Fitting an antibody to a DUF5615 protein

The site poses a mixed chemical problem: hydrophobic side chains and a stretch of β-strand lie among many lysines and arginines, so a binder must cover nonpolar surface while accommodating charge. The target is a DUF5615 domain-containing protein from the Patescibacteria group, and the binder is an antibody Fv. Every structure and outcome here is computed, and no binding has been measured.

Target sequence: MKFIADENLGIRVPKYLKSLGFDIVAVKEIAQGRLDADILDIANKEQRILITLDKDFGELVFKQKLIHSGVILLRLKDESVENKEKVLLRELKSKKKFENKFTVISDPKKGRITSQ

Starting design: VH: QVQLVQSGAEVKKPGSSVKVSCKASGGTLSNDAIGWVRQAPGQGLEWVGSVFLLFDTANYARKFQGRVTITADKSSNIAYMELTSLRFEDTAVYYCARMLSLLFRVDEDGDDDLEDVWGQGTTVTVSS VL: QSALTQPPSASGSPGQSVTISCTGTYNDGVELDDVSWYQQHAGKVPKLMIFEDSERPSGVPDRFSGSKSGNTASLTVSGLQAEDEADYYCSSYNRRDLTLVFGGGTKLTVL

Folding the sequences together gives this model.
């Protein structure tokens, strides 16, 4: 699987994942300041799965029906670099397939308090 | 576990409208997609449409465009399907479902929603 | 509405394997995309058995398997048991136009 990280992921998270052998590029290094639709075009040219924090990509996909090669949308309460790295590494090392899908990674629906 | 509980059976006349509700319990719908699927007596499954609550958008099967409105109220955890200009052939059981095929979801702890959740169904009978 | 073709029936004896096919119809790019399979017992709600062509949801036994080759998907039920007698539906989700279509269904009888 090949990935592209949106600007809102910063540089540290994609650099970490790349150091672990993932094929990932950062928009900040190749296309700084581009519109969201242009980022999807860049992703599609290389069949890259977009990783983003920006739910406006959901509007582009579900309302405007723009073509994509996969989107991972992070909706985390803890947006620290450490948490993003932990969550992404776990999911990208899983058996899950992310190509051509829109995937939402979010906090637990009810939290864990009632089960502890 | 999230459960989907639907409103009760309806008997309607041709040309009227029906609004079926689908309430989630044991969780919230705010990041979910809810699909609506119907089944006429002795027939197969037919997709009517879906709503994506996170993105405030709905999609409809072409057959139903112009007659169906699918909405959701995130604060009450209720999704709705309204079908207008009812015809005899609209007689069916109407299901709401959280379907994996519509939106893939994973939580922060790595738990995923690797199962569908289906409501019990709502029988709508259209008769004169 | 049935853009997906399934045989109307299938049968097998306990312990045997049965395969149910699902074929897309070519109509301006209508190909199988994300294929799912649903089981429905009489009077019950549908249950997801396979998603993403071949993945099993939690709690579905591994004797249910899915595959896709070209424009044909298959559900194989091995080690048939009496409780497998049900209607089975394939579905395809088209990611370009965001539409979902079902096959016409297959009634599986366990002899």
């Amino acid at each position: 699987m090949k990935f592209i990280a949106d600007e809102n992921l910063g540089i540290r998270v994609p650099k970490y994942l790349k150091s672990l052998g993932f094929d990932i590029v950062a928009v900040k290094e190749i296309a700084q300041g581009r519109l969201d639709a242009d980022i999807l075009d860049i992703a599609n040219k290389e069949q890259r799965i977009l990783i983003t924090l920006d739910k406006d990509f959901g509007e582009l996909v579900f309302k405007q029906k723009l073509i994509h090669s996969g989107v991972i949308l992070l909706r985390l309460k803890d947006e620290s670099v450490e948490n993003k790295e932990k969550v992404l590494l776990r999911e990208l090392k899983s058996k899950k397939k992310f190509e051509n899908k829109f995937t939402v990674i979010s906090d637990p629906k009810k939290g864990r308090i009632t089960s502890q | 576990q999230v459960q989907l509980v639907q409103s009760g059976a309806e008997v309607k006349k041709p040309g009227s409208s029906v609004k079926v509700s689908c309430k989630a319990s044991g969780g919230t719908l705010s990041n979910d997609a809810i699909g609506w699927v119907r089944q006429a007596p002795g027939q197969g499954l037919e997709w009517v449409g879906s709503v994506f609550l996170l993105f405030d958008t709905a999609n409809y099967a072409r057959k139903f465009q112009g007659r169906v409105t699918i909405t959701a109220d995130k604060s009450s955890n209720i999704a709705y399907m309204e079908l207008t200009s009812l015809r005899f052939e609209d007689t069916a059981v109407y299901y709401c479902a959280r379907m994996l095929s519509l939106l893939f979801r994973v939580d922060e702890d790595g738990d995923d929603d690797l199962e569908d959740v289906w409501g019990q169904g709502t029988t709508v009978t259209v008769s004169s | 509405q049935s853009a997906l073709t399934q045989p109307p029936s299938a049968s097998g004896s306990p312990g045997q394997s049965v395969t149910i096919s699902c074929t897309g119809t070519y109509n301006d790019g209508v190909e199988l995309d994300d294929v799912s399979w649903y089981q429905q017992h009489a009077g019950k709600v549908p249950k997801l058995m396979i998603f993403e062509d071949s993945e099993r949801p939690s709690g579905v036994p591994d004797r249910f398997s899915g595959s896709k080759s070209g424009n044909t998907a298959s559900l194989t039920v091995s080690g048939l048991q009496a409780e497998d007698e049900a209607d089975y539906y394939c579905s395809s989700y088209n990611r370009r136009d965001l539409t979902l279509v079902f096959g016409g269904g297959t009634k599986l009888t366990v002899l």

Numbering is sequential along each chain. Antibody residues carry VH or VL, and unprefixed residues belong to the target. Initially, VH Phe52, VH Phe55, VH Leu103 and VL Leu98 surround Phe62, while the CDR-H3 backbone hydrogen-bonds to Val104 and Ser106. Each step is compared with the working design, the best so far.

1. Mutating VH aspartate 111 to valine in CDR-H3 leaves the score about level. The aspartate only grazes Arg112, whereas valine rests against it. This added contact brings no predicted benefit, and the working design stays.

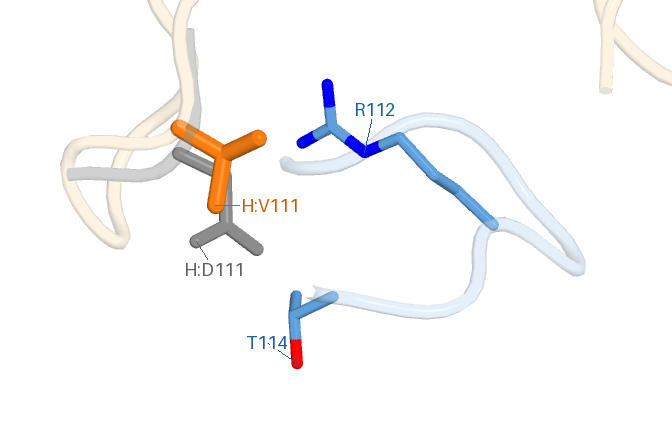
VH aspartate 111 to valine near Arg112 and Thr114, with the old side chain gray, the new one orange and target residues blue. Throughout, dashed lines are the polar contacts of just the one model drawn; only those that persist from model to model count as bonds in the text.

2. VH asparagine 31 to glutamine, with VH aspartate 113 to glutamine, makes little difference in the prediction. In CDR-H1, VH Gln31 still brushes Arg75 and Ser106 and now also Val104. VH Gln113 skims Lys109, where the aspartate had no stable partner. These contacts seem too glancing to matter, and neither mutation is kept.

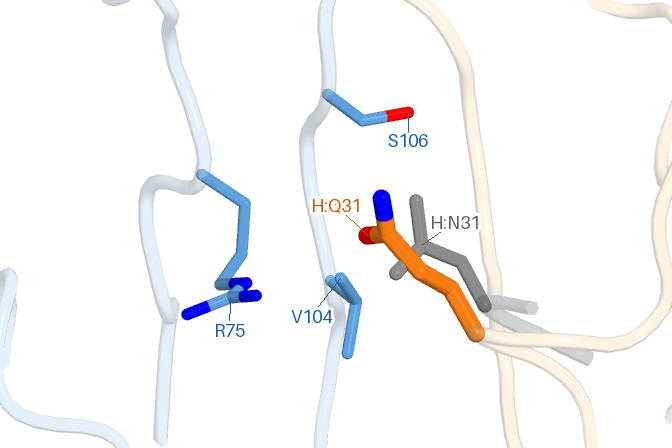
VH asparagine 31 to glutamine beside Arg75, Val104 and Ser106.

3. With VH glycine 27 to aspartate in CDR-H1, the prediction is essentially unchanged. The glycine has no lasting contact, and the aspartate just reaches Lys109. Opposite charges attract, but a loose, water-exposed pairing is generally worth little. The glycine stays.

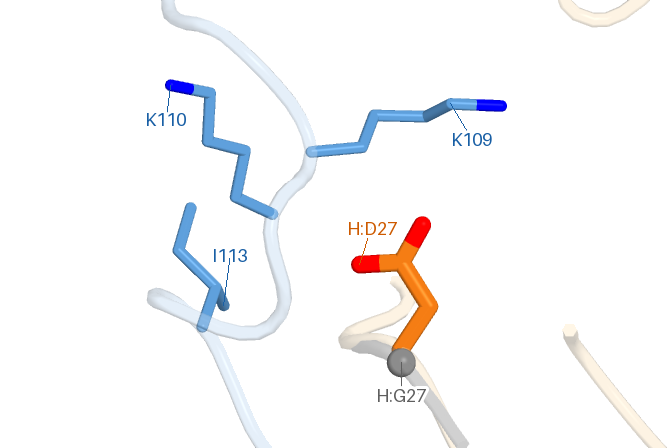
VH glycine 27 to aspartate near Lys109, Lys110 and Ile113.

4. VH aspartate 112 to asparagine also ties by the score and is set aside. Neither side chain holds on to the target, so the charge appears dispensable in this pose.

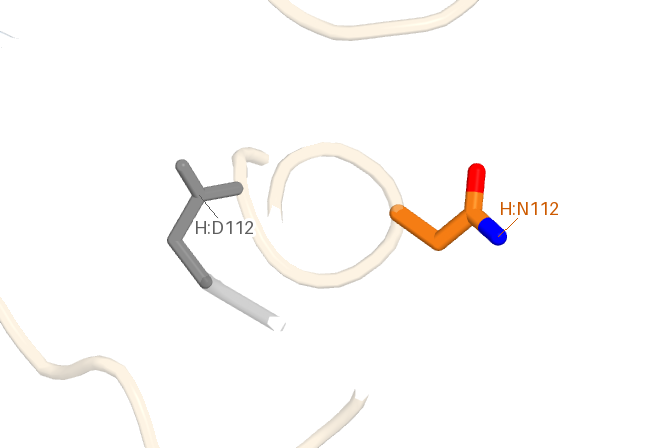
VH aspartate 112 to asparagine, with the old binder overlaid on the new pose and no target residue close enough to draw.

5. Changing VH phenylalanine 55 to tyrosine in CDR-H2 is inferior by the score. Phenylalanine lies against Lys55, Gly58, Phe62, Leu73 and Phe102. Tyrosine hydrogen-bonds to the Lys55 backbone and reaches Glu59 and Lys63, but gives up Leu73, while VH Leu103 leaves Phe62. In this setting, the new polar contacts may not repay the lost hydrophobic ones. Phenylalanine remains.

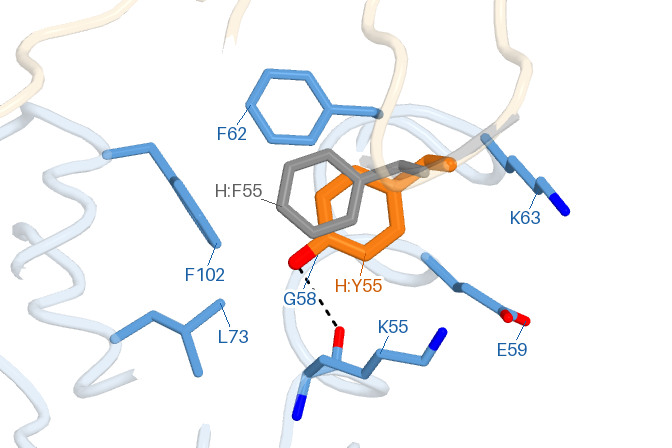
VH phenylalanine 55 to tyrosine among Lys55, Glu59, Phe62, Leu73 and Phe102.

6. VH aspartate 112 to threonine comes out about even. Unlike the aspartate, threonine leans on Lys96, which also gains a hydrogen bond from the VH Gly110 backbone. However, VH Val106 loses Glu91. The exchange offers no predicted advantage and is not adopted.

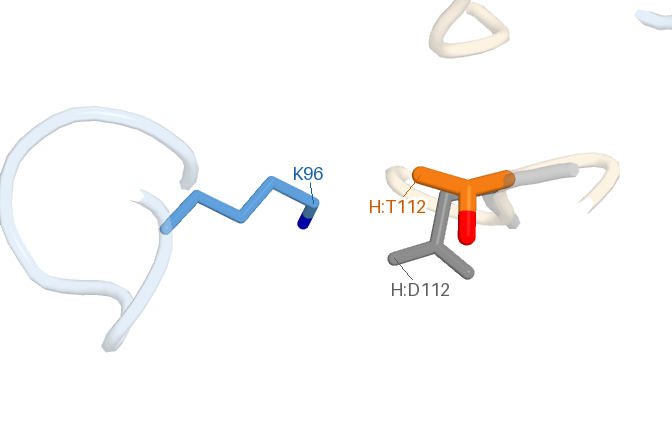
VH aspartate 112 to threonine beside Lys96.

7. VH arginine 105 to asparagine, together with VH aspartate 109 to proline, comes out ahead in the prediction. The arginine pressed against the like-charged Lys109, whereas asparagine merely brushes Val104. Proline replaces a loosely placed aspartate and nestles against Val87, Glu91 and Pro108. The backbones of VH Gly110 and VH Asp111 now hydrogen-bond to Glu91 and Lys96, respectively. Relieved repulsion and a stiffer, better-seated loop are both plausible causes, and this step cannot separate them. Both mutations enter the working design.

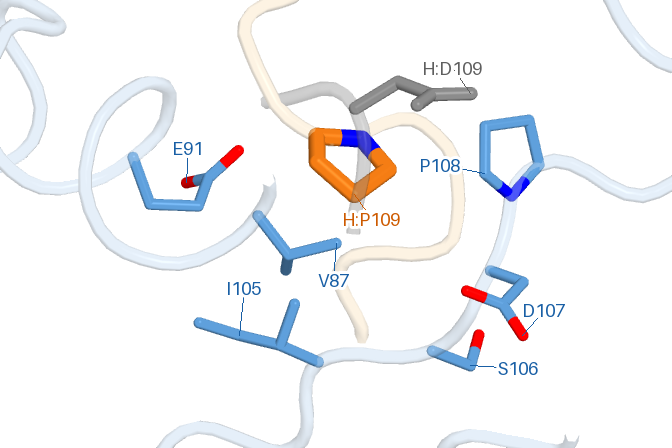
VH aspartate 109 to proline near Val87, Glu91 and Pro108, with the old binder overlaid on the new pose.

8. Pairing VH glycine 110 to tyrosine with VL arginine 95 to histidine is inferior by the score. Tyrosine lies on Arg90, but the backbone bond to Glu91 disappears. In CDR-L3, histidine contacts Lys101 where arginine met Asn100. VH Pro109 also loses Val87, and VH Phe104 loses its backbone bond with Phe102. The loop seems less well seated, though either mutation could be responsible. Both are dropped.

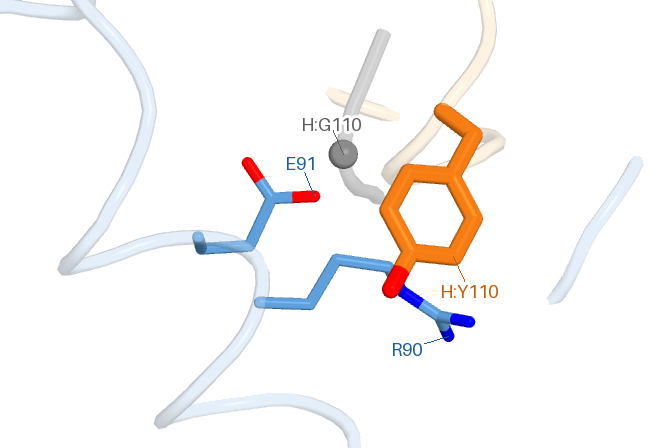
VH glycine 110 to tyrosine beside Arg90 and Glu91.

9. VH valine 106 to proline falls far behind in the prediction. Valine sits against Lys96 and Ile105 and pairs its backbone with Val104 and Ser106. Proline keeps none of this, the pose shifts, and VH Leu103 leaves Phe62 and Val104. Proline lacks the amide hydrogen that strand pairing requires, which probably explains the damage. Valine is retained.

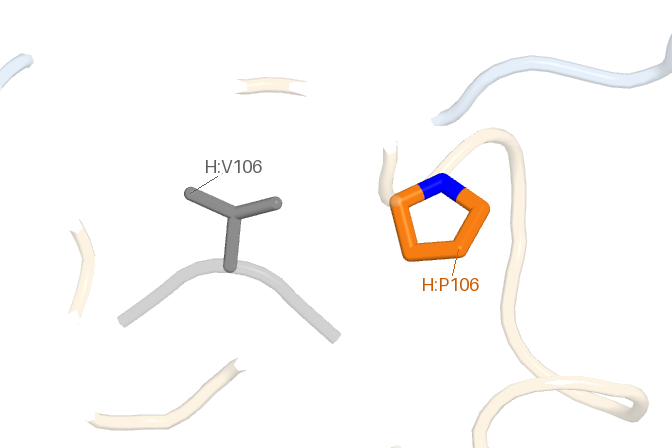
VH valine 106 to proline, with the old binder overlaid on the new pose and no target residue within drawing range.

10. The combination of VH leucine 102 to valine and VH glycine 110 to glutamine comes out behind. The leucine's faint touch on Phe62 and the glycine's bond to Glu91 both vanish, and neither replacement finds a stable partner. The pose moves, again taking VH Leu103 off Phe62. The loop may need glycine's backbone freedom, but the shorter VH Val102 could contribute too. Neither is kept.

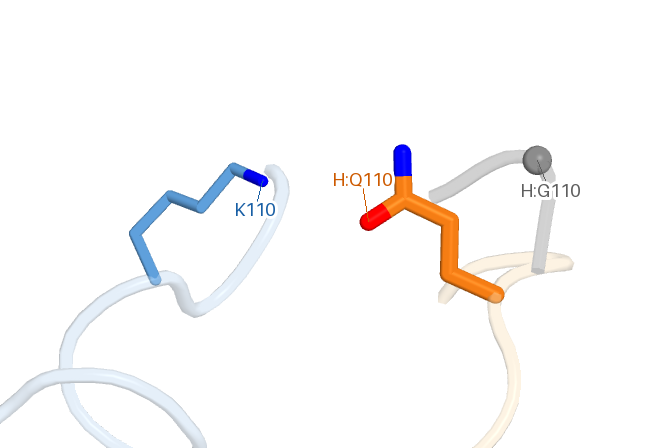
VH glycine 110 to glutamine near Lys110, with the old binder overlaid on the new pose.

11. VH threonine 57 to isoleucine plus VH glycine 110 to isoleucine is far inferior by the score. In CDR-H2, VH Ile57 meets Phe62 and Lys63 just as threonine does. VH Ile110 forfeits the Glu91 bond and only skims Lys109, and the shifted pose separates VH Phe52 and VH Leu103 from Phe62. Suspicion falls on the glycine replacement, since a β-branched residue restricts the backbone, although it is never tested alone. The working design stands.

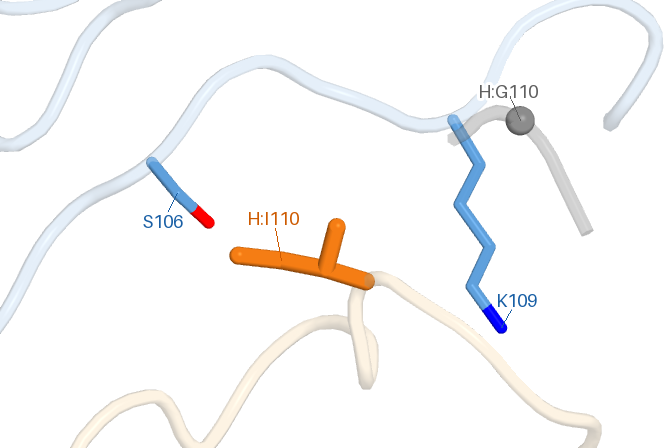
VH glycine 110 to isoleucine near Ser106 and Lys109, with the old binder overlaid on the new pose.

12. Mutating VH aspartate 107 to tyrosine comes out far ahead in the prediction. The aspartate hovers near Ser106 through Lys109, including the like-charged Asp107. Tyrosine lies against Lys96 and Thr103 and takes over the backbone pairing with Val104 and Ser106 from VH Val106. The loop thus appears to slide by one residue: VH Leu103 leaves Phe62 to bond with the Phe102 backbone, and VH Phe104 moves onto Phe62. Tyrosine favors strands and can cover a lysine's hydrocarbon stem, which may stabilize this register. The mutation is carried forward.

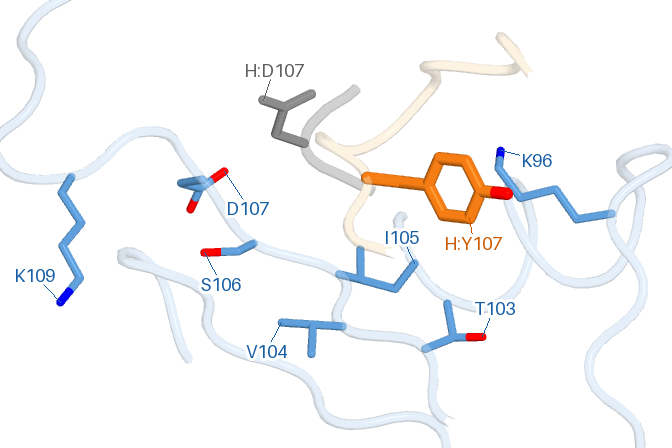
VH aspartate 107 to tyrosine alongside Lys96, Thr103, Val104 and Ser106.

13. VH phenylalanine 104 to tyrosine, with VH asparagine 105 to arginine, is superior by the score. The ring keeps its contacts with Phe62, Phe102 and Val104. Arginine preserves asparagine's backbone bonds to Phe102 and Val104 and adds packing on Lys101 and Thr103. This restores the starting residue, but in the new register it no longer crowds Lys109. The contacts do not reveal which mutation matters more, and both join the working design.

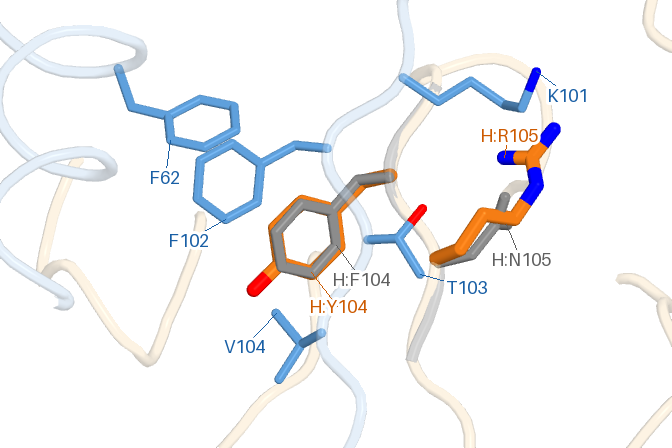
VH asparagine 105 to arginine and VH phenylalanine 104 to tyrosine, with Phe62 and Lys101 through Val104.

14. With VH phenylalanine 55 to lysine and VH aspartate 111 to serine, the design comes out behind. Lysine forms a salt bridge with Asp56 but abandons Phe62, Leu73 and Phe102, though VH Leu54 picks up the last two. Serine keeps the aspartate's backbone bond to Lys96. Removing the ring from its hydrophobic patch is the likelier cost, and both mutations are discarded.

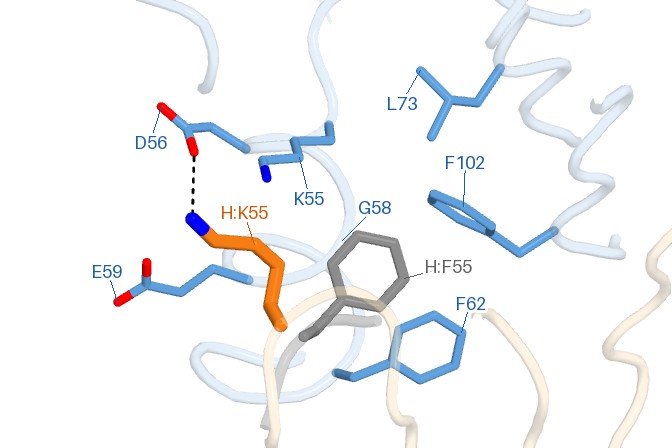
VH phenylalanine 55 to lysine among Asp56, Phe62, Leu73 and Phe102.

15. VH threonine 57 to isoleucine and VH arginine 105 to asparagine together leave the score roughly where it is. Isoleucine again matches threonine's contacts with Phe62 and Lys63. Asparagine loses the packing on Lys101 and Thr103 but keeps the strand pairing. Unless the two effects cancel, the backbone seems to matter most at VH position 105, and the isoleucine is unlikely to explain step 11. Neither is adopted.

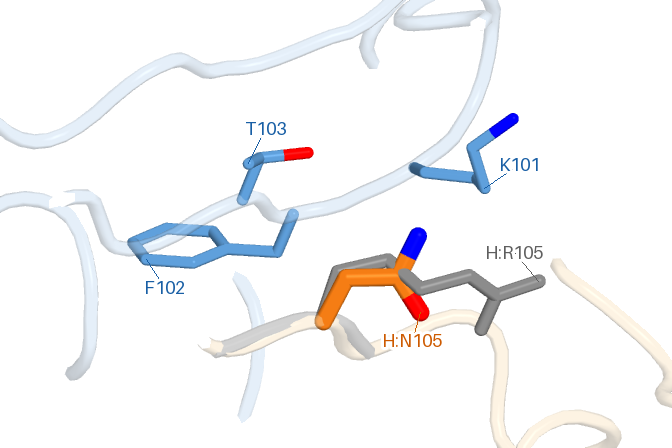
VH arginine 105 to asparagine beside Lys101, Phe102 and Thr103.

16. Changing VH leucine 54 to phenylalanine in CDR-H2 proves inferior by the score. Leucine touches Arg75 and Val104. Phenylalanine keeps Arg75 and gains Lys55 and Leu73 but loses Val104, as does VH Asn31. The larger ring may fit less well beside the strand, so leucine stays.

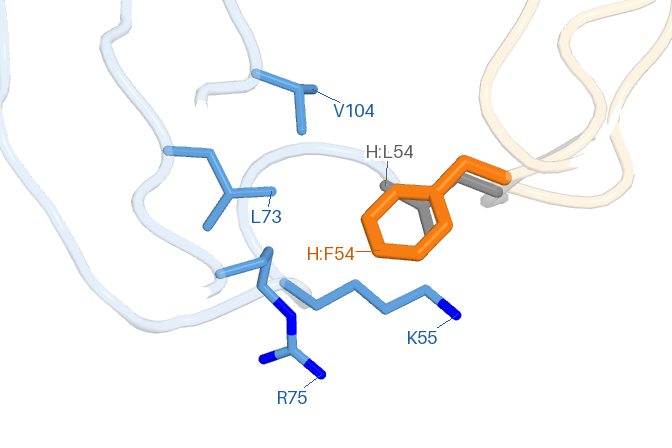
VH leucine 54 to phenylalanine among Lys55, Leu73, Arg75 and Val104.

17. VH phenylalanine 55 to tyrosine, repeated on the current working design, comes out level. It again trades Leu73 for Glu59 and a hydrogen bond to the Lys55 backbone, while VH Leu54 and VH Tyr104 lose Val104. The contacts do not clearly explain why this is tolerated here and not in step 5. Phenylalanine is kept.

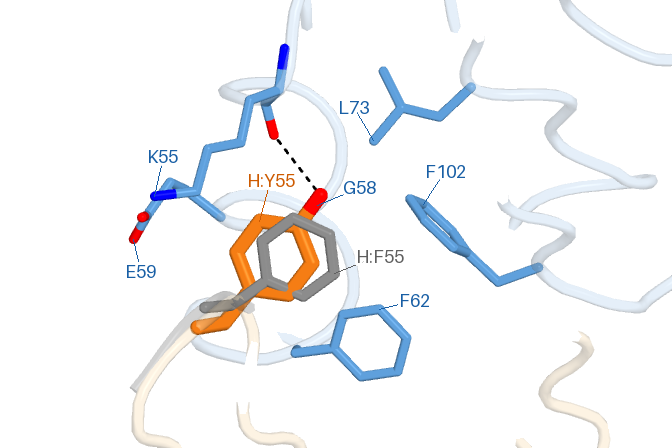
VH phenylalanine 55 to tyrosine near Lys55, Glu59, Phe62 and Leu73.

The best design is that of step 13, which is far superior to the start by the score and has a confidently predicted interface. Its net differences are VH Tyr104, VH Tyr107 and VH Pro109.

Final design: VH: QVQLVQSGAEVKKPGSSVKVSCKASGGTLSNDAIGWVRQAPGQGLEWVGSVFLLFDTANYARKFQGRVTITADKSSNIAYMELTSLRFEDTAVYYCARMLSLLYRVYEPGDDDLEDVWGQGTTVTVSS VL: QSALTQPPSASGSPGQSVTISCTGTYNDGVELDDVSWYQQHAGKVPKLMIFEDSERPSGVPDRFSGSKSGNTASLTVSGLQAEDEADYYCSSYNRRDLTLVFGGGTKLTVL

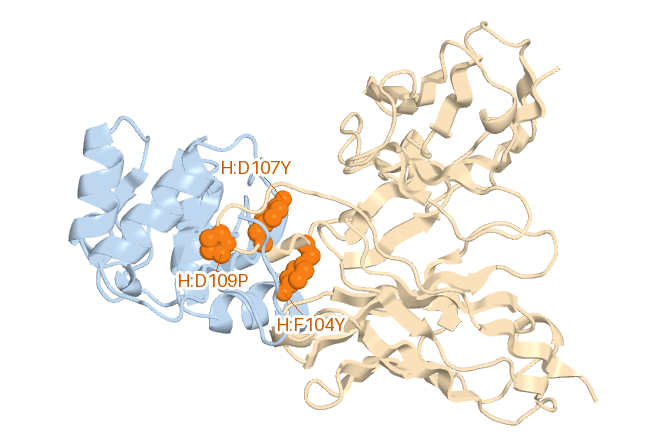
The final complex, with the target pale blue, the binder pale orange and side chains that differ from the start as orange spheres.

The predictions favor a CDR-H3 that pairs its backbone with the target strand from Phe102 to Ser106, with tyrosine at VH 107 lying on Lys96 and Thr103. VH 105 appears to accept arginine or asparagine in this register. Beyond the paired stretch, they favor proline at VH 109 against Val87 and Ile105, followed by glycine at VH 110, although neither is tested in isolation.

The hydrophobic patch around Phe62 and Phe102 is best served in these models by aromatic rings at VH 55 and VH 104, with leucine at VH 54. The unvaried VH Phe52 and VL Leu98 also cover Phe62, while VL Glu52, VL Glu55 and VH Asp112 form salt bridges with Lys101, Lys97 and Lys96, respectively. The predictions argue against proline within the paired strand, larger residues at VH 110, lysine at VH 55 and phenylalanine at VH 54, and they give little reward for glancing contacts at the rim.